The target is the copper chaperone CopZ from the Bacteroidota/Chlorobiota group, possibly a single domain of it.

Target sequence: MLTIIKSEKRVQVWVFKTNIRFKKDLLLIAPLLNRTSAILNWNVDRGDVDKVLRIESLHLQAQQIIDLVQQAGYHCEELPD

Starting antibody Fv, with each chain numbered sequentially: VH: DVKLVESGGGLVKPGGSLKLSCAASGFTFSDYWMSWVRQTPEKRLEWVAIIRSDGSQKYYSDSVKGRFTISRDNAKNTLYLQMSSLKSEDTAMYYCTRREFGSYEPYVKGYWGQGTSVTVSS VL: DIQMTQSPASLSASVGETVTITCRASGNILNELAWYQQKQGKSPQLLVYNAYNLADGVPSRFSGSGSGTQYSLKINSLQPEDFGSYYCQHKLFYPWTFGGGTKLEIK

This is the structural model for those sequences.
């Protein structure tokens, strides 16, 4: 779900449904997200049925984040409202 | 007008230290991530380091990690680069740059200072 | 680390010609690419960000294109003020690496 809280100039929050389910999945995705320069913060709620990935982004748009996560081998789709 | 002015360059021997400054004006300095980029005598551009707007995160190229420290003083609108264990490969023009946010800004221009020269030589 | 391979290293062209400079990334950079112009004795100036977007004040004869690992800067109808050096830079992952540069000389 795209958070409607307006970024205070330079930060956007994006939310995605994923299949990042197990600790081993986090170990694979974390290095990629952590070295992505425009991602300031992220987390995965693995307790949620949708395994929600939350991204705080300086300028990356939803499709770029989706492409990045999919290149790591995980499902990623933008959550609706 | 956005202005970035570097200073503190000079001649130093290998193993020595030098601290560069970048005075910023014309914008809210504390809103922006700031970076150092250097240009070698061979005209190659090399990213050196970046610091978050509040100073809480810092990233370095591998070639300078452990030897250089980027810092900022938001009360003085000044970016710093502390260089130590200098090598001949660190000889370059050092530029201060402001990180651009791209599509979130209607007027993206890209801002670089004029540079300050560092020469590391016996 | 993502490496950027820029070509050609040098290029001579006449006023009015169209030139294209290319950059290849060693991995997908998701359009996180900038182009810079550097005139003799000056600092680099941003031309293009996010692969396609012209920086403020850049003439429309400049355009960026590409995706994935292949990107290009095109200069239509070359003007005398366009000679100098051009660099690409990716900004997807740290470190932010530059291409080796292209020196554009006017015949």
């Amino acid at each position: 779900m795209l958070t409607i809280i307006k970024s205070e100039k330079r930060v956007q929050v994006w939310v995605f449904k994923t299949n990042i389910r197990f600790k081993k999945d986090l170990l694979l995705i974390a290095p990629l997200l952590n070295r992505t320069s425009a991602i300031l913060n992220w987390n995965v709620d693995r307790g949620d049925v949708d395994k929600v990935l939350r991204i705080e982004s300086l300028h990356l748009q939803a499709q770029q984040i989706i492409d990045l996560v999919q290149q790591a081998g995980y499902h990623c789709e933008e959550l609706p409202d | 007008d956005v202005k970035l002015v570097e200073s503190g360059g000079g001649l130093v021997k290998p193993g020595g230290s030098l601290k560069l400054s970048c005075a910023a004006s014309g914008f809210t300095f504390s809103d922006y991530w700031m970076s150092w980029v250097r240009q070698t005598p061979e005209k190659r551009l090399e990213w050196v380091a970046i610091i978050r707007s509040d100073g809480s995160q810092k990233y370095y190229s591998d070639s300078v990690k452990g030897r250089f420290t980027i810092s900022r003083d938001n009360a003085k609108n000044t970016l710093y680069l502390q260089m130590s264990s200098l090598k001949s490969e660190d000889t370059a023009m050092y530029y201060c740059t402001r990180r651009e946010f791209g599509s979130y800004e209607p007027y993206v221009k890209g801002y670089w200072g004029q540079g300050t020269s560092v020469t590391v030589s016996s | 680390d993502i490496q950027m391979t820029q070509s050609p290293a040098s290029l001579s062209a006449s006023v009015g010609e169209t030139v294209t400079i290319t950059c290849r990334a060693s991995g997908n950079i998701l359009n996180e690419l900038a182009w810079y112009q550097q005139k003799q004795g000056k600092s680099p100036q941003l031309l293009v960000y996010n692969a396609y977007n012209l920086a403020d004040g850049v003439p429309s004869r400049f355009s960026g294109s590409g995706s994935g690992t292949q990107y290009s800067l095109k200069i239509n109808s070359l003007q005398p003020e366009d000679f100098g050096s051009y660099y690409c830079q990716h900004k997807l992952f740290y470190p932010w690496t530059f291409g080796g540069g292209t020196k554009l000389e006017i015949k």

All structures and binding outcomes described here are computed predictions, not experimental measurements.

Step 1 applies H:S103R + L:Y94R to the starting design, our first template. (H: and L: mark the antibody's heavy and light chains, and unprefixed residues belong to the target.) H:S103, in CDR-H3, only grazes H59 and Q61. L:Y94, in CDR-L3, makes a backbone-to-backbone hydrogen bond with R35 and packs against S37. The double mutant ranks far lower, and the template stays. No reliable binding pose emerges, so there are no new contacts to read. A positive charge beside R35 may be unwelcome, but either arginine could be responsible.

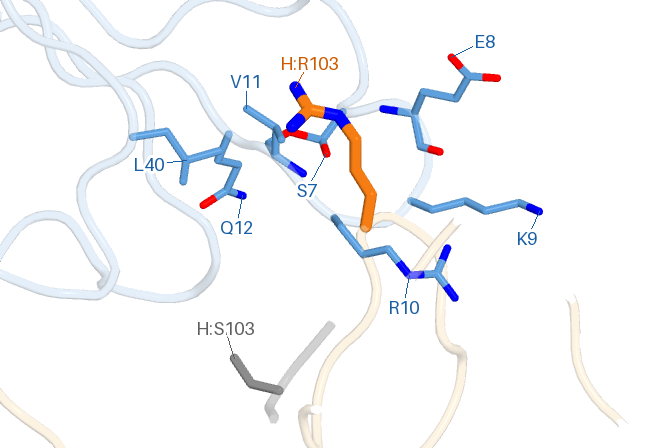
H:S103R, superimposed on the template's pose near target residues S7 to Q12 and L40, with the old side chain gray, the new one orange and the target's residues blue. Here and below, any dashes link polar atoms that lie close in one sampled model; the text follows the consensus of the predictions, so the two can differ.

Step 2 changes two aromatic residues of CDR-H3 with H:F101L + H:Y104H. H:F101 lies against R10 and L58, while H:Y104 hydrogen-bonds to Q12 and packs against Q12, L58 and H59. The pair scores about level with the template and is not adopted. The leucine just brushes L58, and the histidine keeps the bond to Q12 while leaning on R10. Histidine may be making up for some of the packing that leucine gives away.

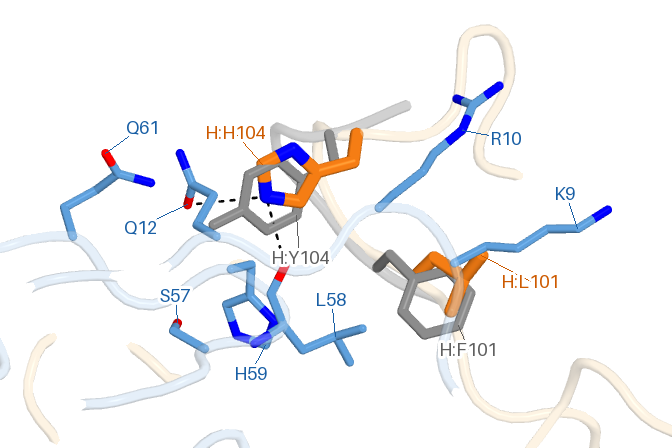
H:F101L + H:Y104H, with target residues including R10, Q12, L58 and H59.

Step 3 tests H:R52L in CDR-H2, where the arginine makes only glancing contact with L40. The modelled interaction gets weaker, so the arginine remains. Leucine might seem a natural partner for L40, yet it finds no lasting contact, and H:R99 in CDR-H3 stops packing against L58. The long arginine may help organize its neighbors in a way that a shorter, nonpolar side chain cannot.

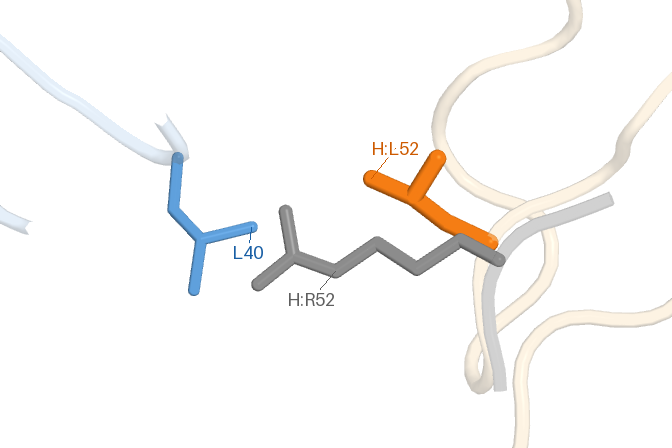
H:R52L beside target residue L40.

In step 4, H:R52I + H:S103H replaces two residues that lightly touch the target, the first at L40 and the second at H59 and Q61. The calculation disfavors this variant, and it is set aside. Isoleucine makes no stable contact, histidine touches as lightly as serine did, and H:R99 loses its hydrogen bond to the S37 backbone. Both aliphatic replacements of H:R52 thus coincide with a loss at H:R99, which suggests a supporting role, although the histidine could contribute here.

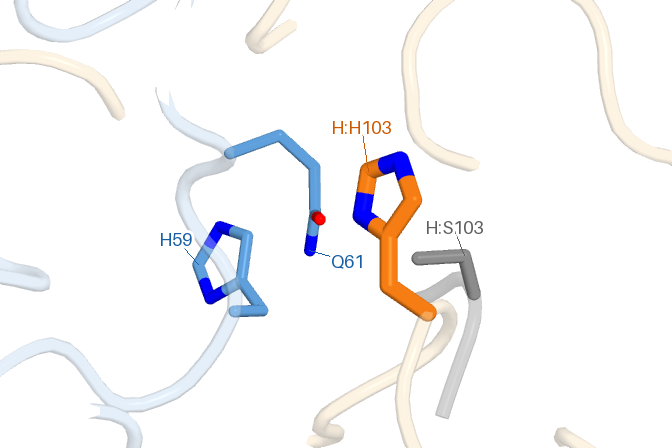
H:S103H near target residues H59 and Q61.

Step 5 is L:Y94T alone, replacing the tyrosine that bonds to the R35 backbone and rests on S37. It scores far below the template and is dropped. The complex cannot be placed with confidence. Threonine could in principle form the same backbone bond, so the side chain evidently matters. A small, beta-branched residue probably cannot cover this surface or support the loop as the ring does.

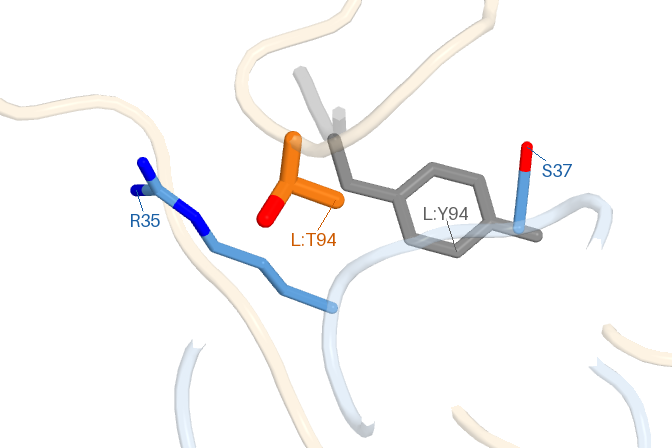
L:Y94T with target residues R35 and S37.

Step 6 combines H:Y32P + L:Y94E. H:Y32, in CDR-H1, skims R10, and L:Y94 has its contacts with R35 and S37. The modelled interaction gets much weaker, leaving the template unchanged. The pose shifts, proline has no steady partner, and glutamate makes a backbone hydrogen bond to R35 but no salt bridge. H:R99 gains packing on S37 and loses it on L58, while H:W33 comes off L40 and L:E32 comes off L60. Opposite charges evidently do not guarantee pairing. Loss of the L:Y94 ring may be the problem, though proline could also distort CDR-H1.

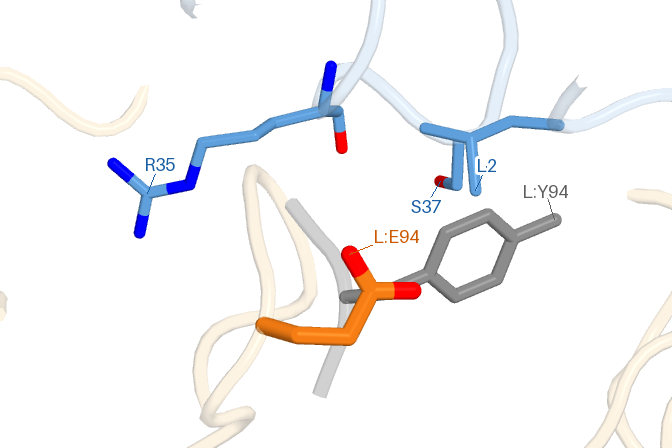
L:Y94E with target residues L2, R35 and S37.

Step 7 introduces H:Y104R + L:Y94R. The heavy-chain tyrosine contacts Q12, L58 and H59, and the light-chain one contacts R35 and S37. This design ranks far lower and is discarded. It yields no dependable pose. Trading rings for positive charges near R10 and R35 could cost packing and add repulsion, but the two mutations cannot be judged separately.

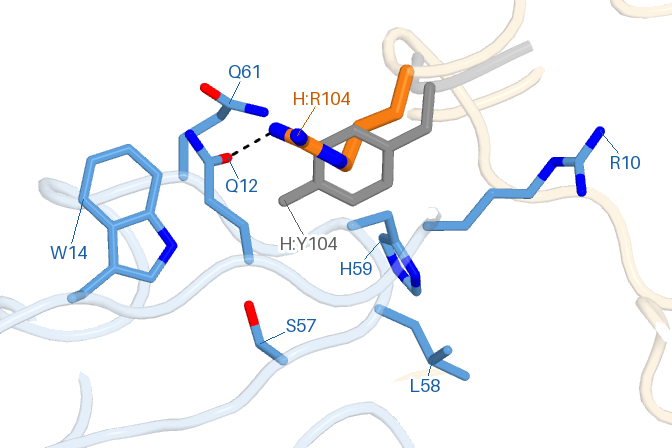
H:Y104R among target residues including R10, Q12, L58 and H59.

Step 8 makes H:W33V + L:L92N. H:W33, in CDR-H1, packs against L40, and L:L92, in CDR-L3, hydrogen-bonds to S37 through its backbone. The variant is strongly disfavored by the calculation, and the template holds. Its binding geometry is too uncertain to interpret. Valine may be too short to reach L40, or asparagine may unsettle the loop that holds S37.

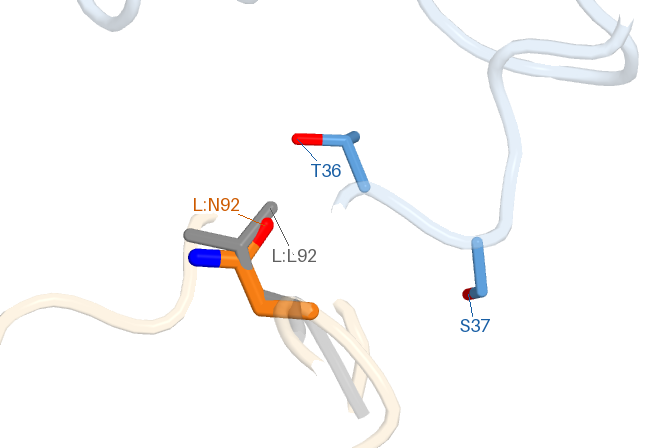
L:L92N next to target residues T36 and S37.

Step 9 tries H:W33F + H:K58Q. The tryptophan sits on L40, whereas H:K58, in CDR-H2, has no persistent target contact. The modelled interaction gets stronger, and this design becomes the template. Phenylalanine still packs against L40, and glutamine stays clear of the target. H:R52 gains a hydrogen bond to the L40 backbone, while H:Y104 lets go of L58 and H59. The smaller ring may give the arginine room to approach, though removing the lysine's charge could also help.

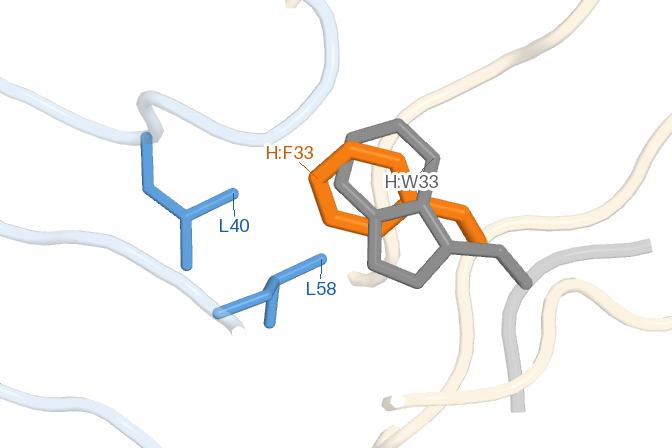
H:W33F with target residues L40 and L58.

Step 10 is H:E105S, at a CDR-H3 position with no stable contact to the target. Its rank is essentially unchanged, and the glutamate is retained. Serine finds no partner either, so this side chain probably contributes little in the current pose.

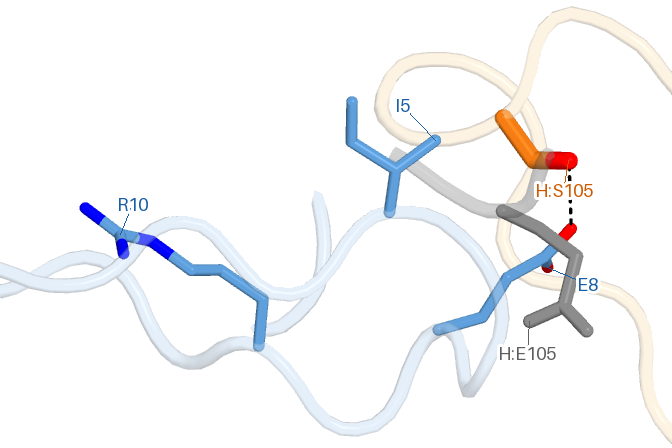
H:E105S near target residues I5, E8 and R10.

Step 11 makes L:F93L in CDR-L3, where phenylalanine packs against L32, R35, T36 and L68. The mutant scores above the template and replaces it. Leucine gives up L68 but keeps the others. Meanwhile the framework residue L:D1 forms a salt bridge with R35, and L:Y94 adds backbone hydrogen bonding to the same arginine. A more compact hydrophobic side chain seems to let R35 settle among polar partners, which may outweigh the lost packing.

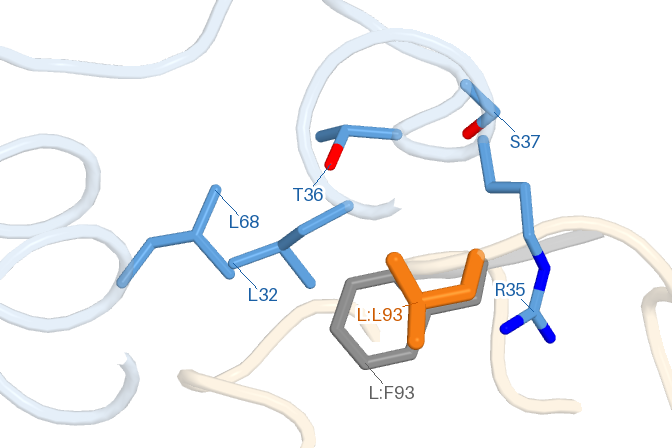
L:F93L with target residues L32, R35, T36, S37 and L68.

Step 12 tests L:P95G, changing a CDR-L3 proline that scarcely meets R35. The calculation strongly disfavors it, so proline stays. No trustworthy pose is found. So slight a contact does not explain the result, but backbone chemistry may. Proline at this position commonly fixes the shape of CDR-L3, and flexible glycine could loosen the stretch that binds R35 and S37.

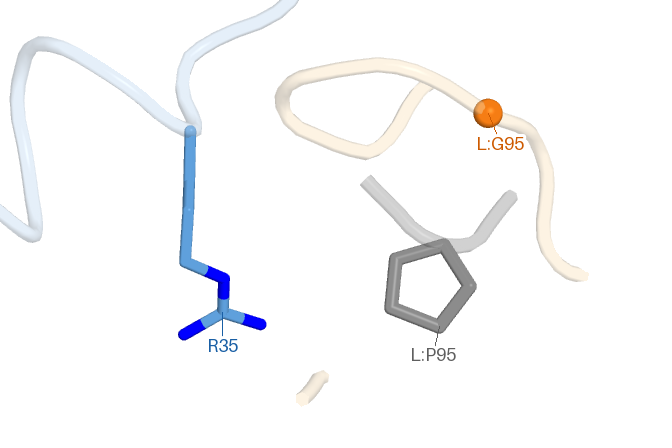
L:P95G, superimposed on the template's pose near target residue R35.

Step 13 pairs H:S53Q + L:Y94W. H:S53, in CDR-H2, grazes K9, and L:Y94 hydrogen-bonds to R35 through its backbone and packs against S37. The variant ranks higher and is carried forward as the template. Glutamine makes no lasting contact, while tryptophan keeps the tyrosine's interactions and also packs against R35. The pose shifts: H:F101 reaches H59, the backbones of H:G102 and H:S103 bond to R10, and L:L93 leaves L32. A broad indole suits the flank of an arginine, and an aromatic preference would fit the low ranks of variants with threonine, glutamate or arginine here. Still, H:S53Q may share the credit.

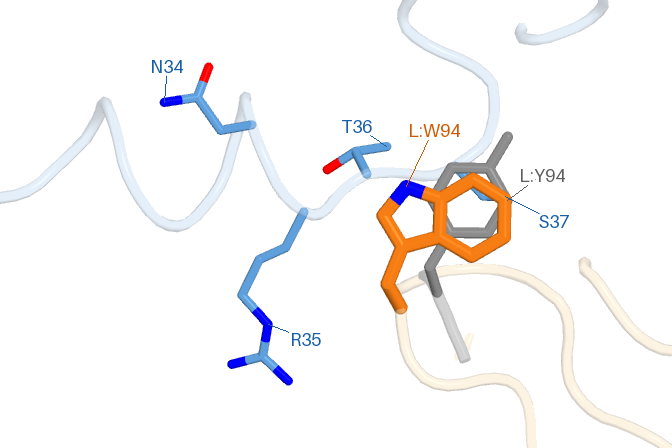
L:Y94W beside target residues N34, R35, T36 and S37.

Step 14 applies H:F33Y + L:L30P. H:F33 rests on L40, and L:L30, in CDR-L1, makes a backbone hydrogen bond to Q64 and packs against D67 and L68. The result scores far below the template and is not kept. Tyrosine still meets L40, and proline preserves the bond to Q64 but loses the packing on D67 and L68. New packing of L:E32 on H59 and L:L92 on L68 does not compensate. Proline may cover this helix poorly or strain the loop, although the added hydroxyl near L40 could also carry a cost.

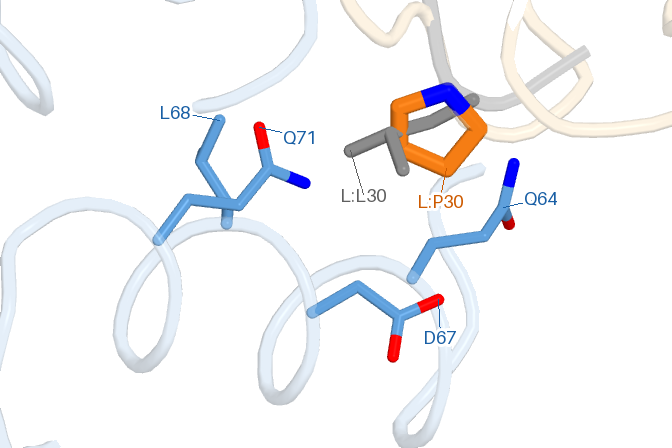
L:L30P with target residues Q64, D67, L68 and Q71.

Step 15 is L:K91N, at a CDR-L3 residue whose backbone hydrogen-bonds to S37. The modelled interaction gets weaker, and lysine is kept. Asparagine retains that bond, but the heavy chain's contacts rearrange. H:F33 gains L58, H:F101 gains a backbone bond to H59, and H:Y104 packs against Q12, while H:R99 loses both its hydrogen bonding to S37 and its packing on L58. The lysine may help position CDR-H3, and the contacts of H:R99 appear to be worth more than their replacements.

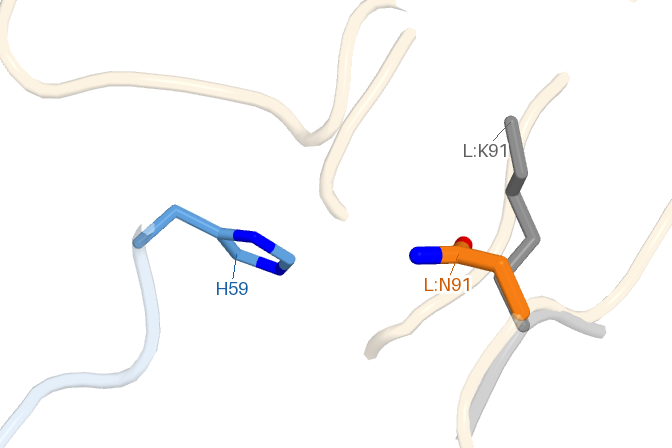
L:K91N near target residue H59.

The best design is therefore the template from step 13, carrying H:W33F + H:S53Q + H:K58Q + L:F93L + L:Y94W. It ranks far higher than the starting design, and its interface is predicted with confidence.

Final sequence: VH: DVKLVESGGGLVKPGGSLKLSCAASGFTFSDYFMSWVRQTPEKRLEWVAIIRQDGSQQYYSDSVKGRFTISRDNAKNTLYLQMSSLKSEDTAMYYCTRREFGSYEPYVKGYWGQGTSVTVSS VL: DIQMTQSPASLSASVGETVTITCRASGNILNELAWYQQKQGKSPQLLVYNAYNLADGVPSRFSGSGSGTQYSLKINSLQPEDFGSYYCQHKLLWPWTFGGGTKLEIK

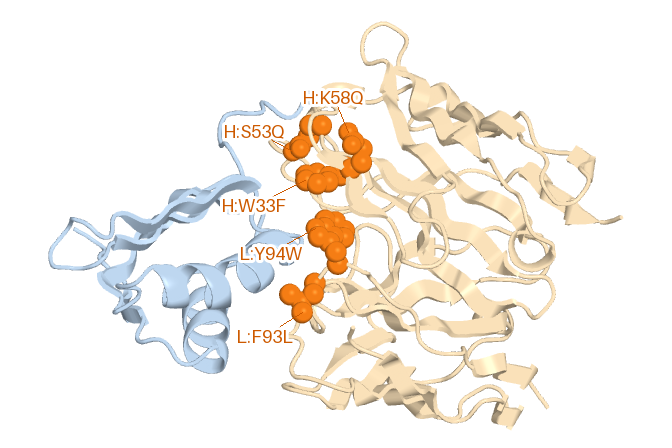
The whole final complex, with the target pale blue, the binder pale orange and the side chains that differ from the start as orange spheres.

The predictions favor a binder that grips the target from R35 to S37 with a well-shaped CDR-L3. The backbones of L:K91, L:L92 and L:W94 supply hydrogen bonds, and L:W96 and H:R99 also bond to S37. The preferred side chains are a compact hydrophobe at L:93 and a large aromatic at L:94, with L:D1 pairing with R35. Around this core, phenylalanine at H:33 and arginine at H:52 engage L40, CDR-H3 offers backbone bonds to R10 and packing to L58 and H59, L:L30 covers D67 and L68, and L:E32 bonds to H59 and Q64. The side chains at H:101, H:104 and H:105 looked more tolerant in the poses where they were tested.

The calculations argue against small or charged residues at L:94, aliphatic replacements for H:R52, glycine at L:95 and asparagine at L:91. Prolines at H:32 and L:30 are suspect too, though each was tested only alongside another mutation. Above all, the predictions favor preserving the residues that appear to hold the binding loops in place, even when their own side chains hardly reach the target.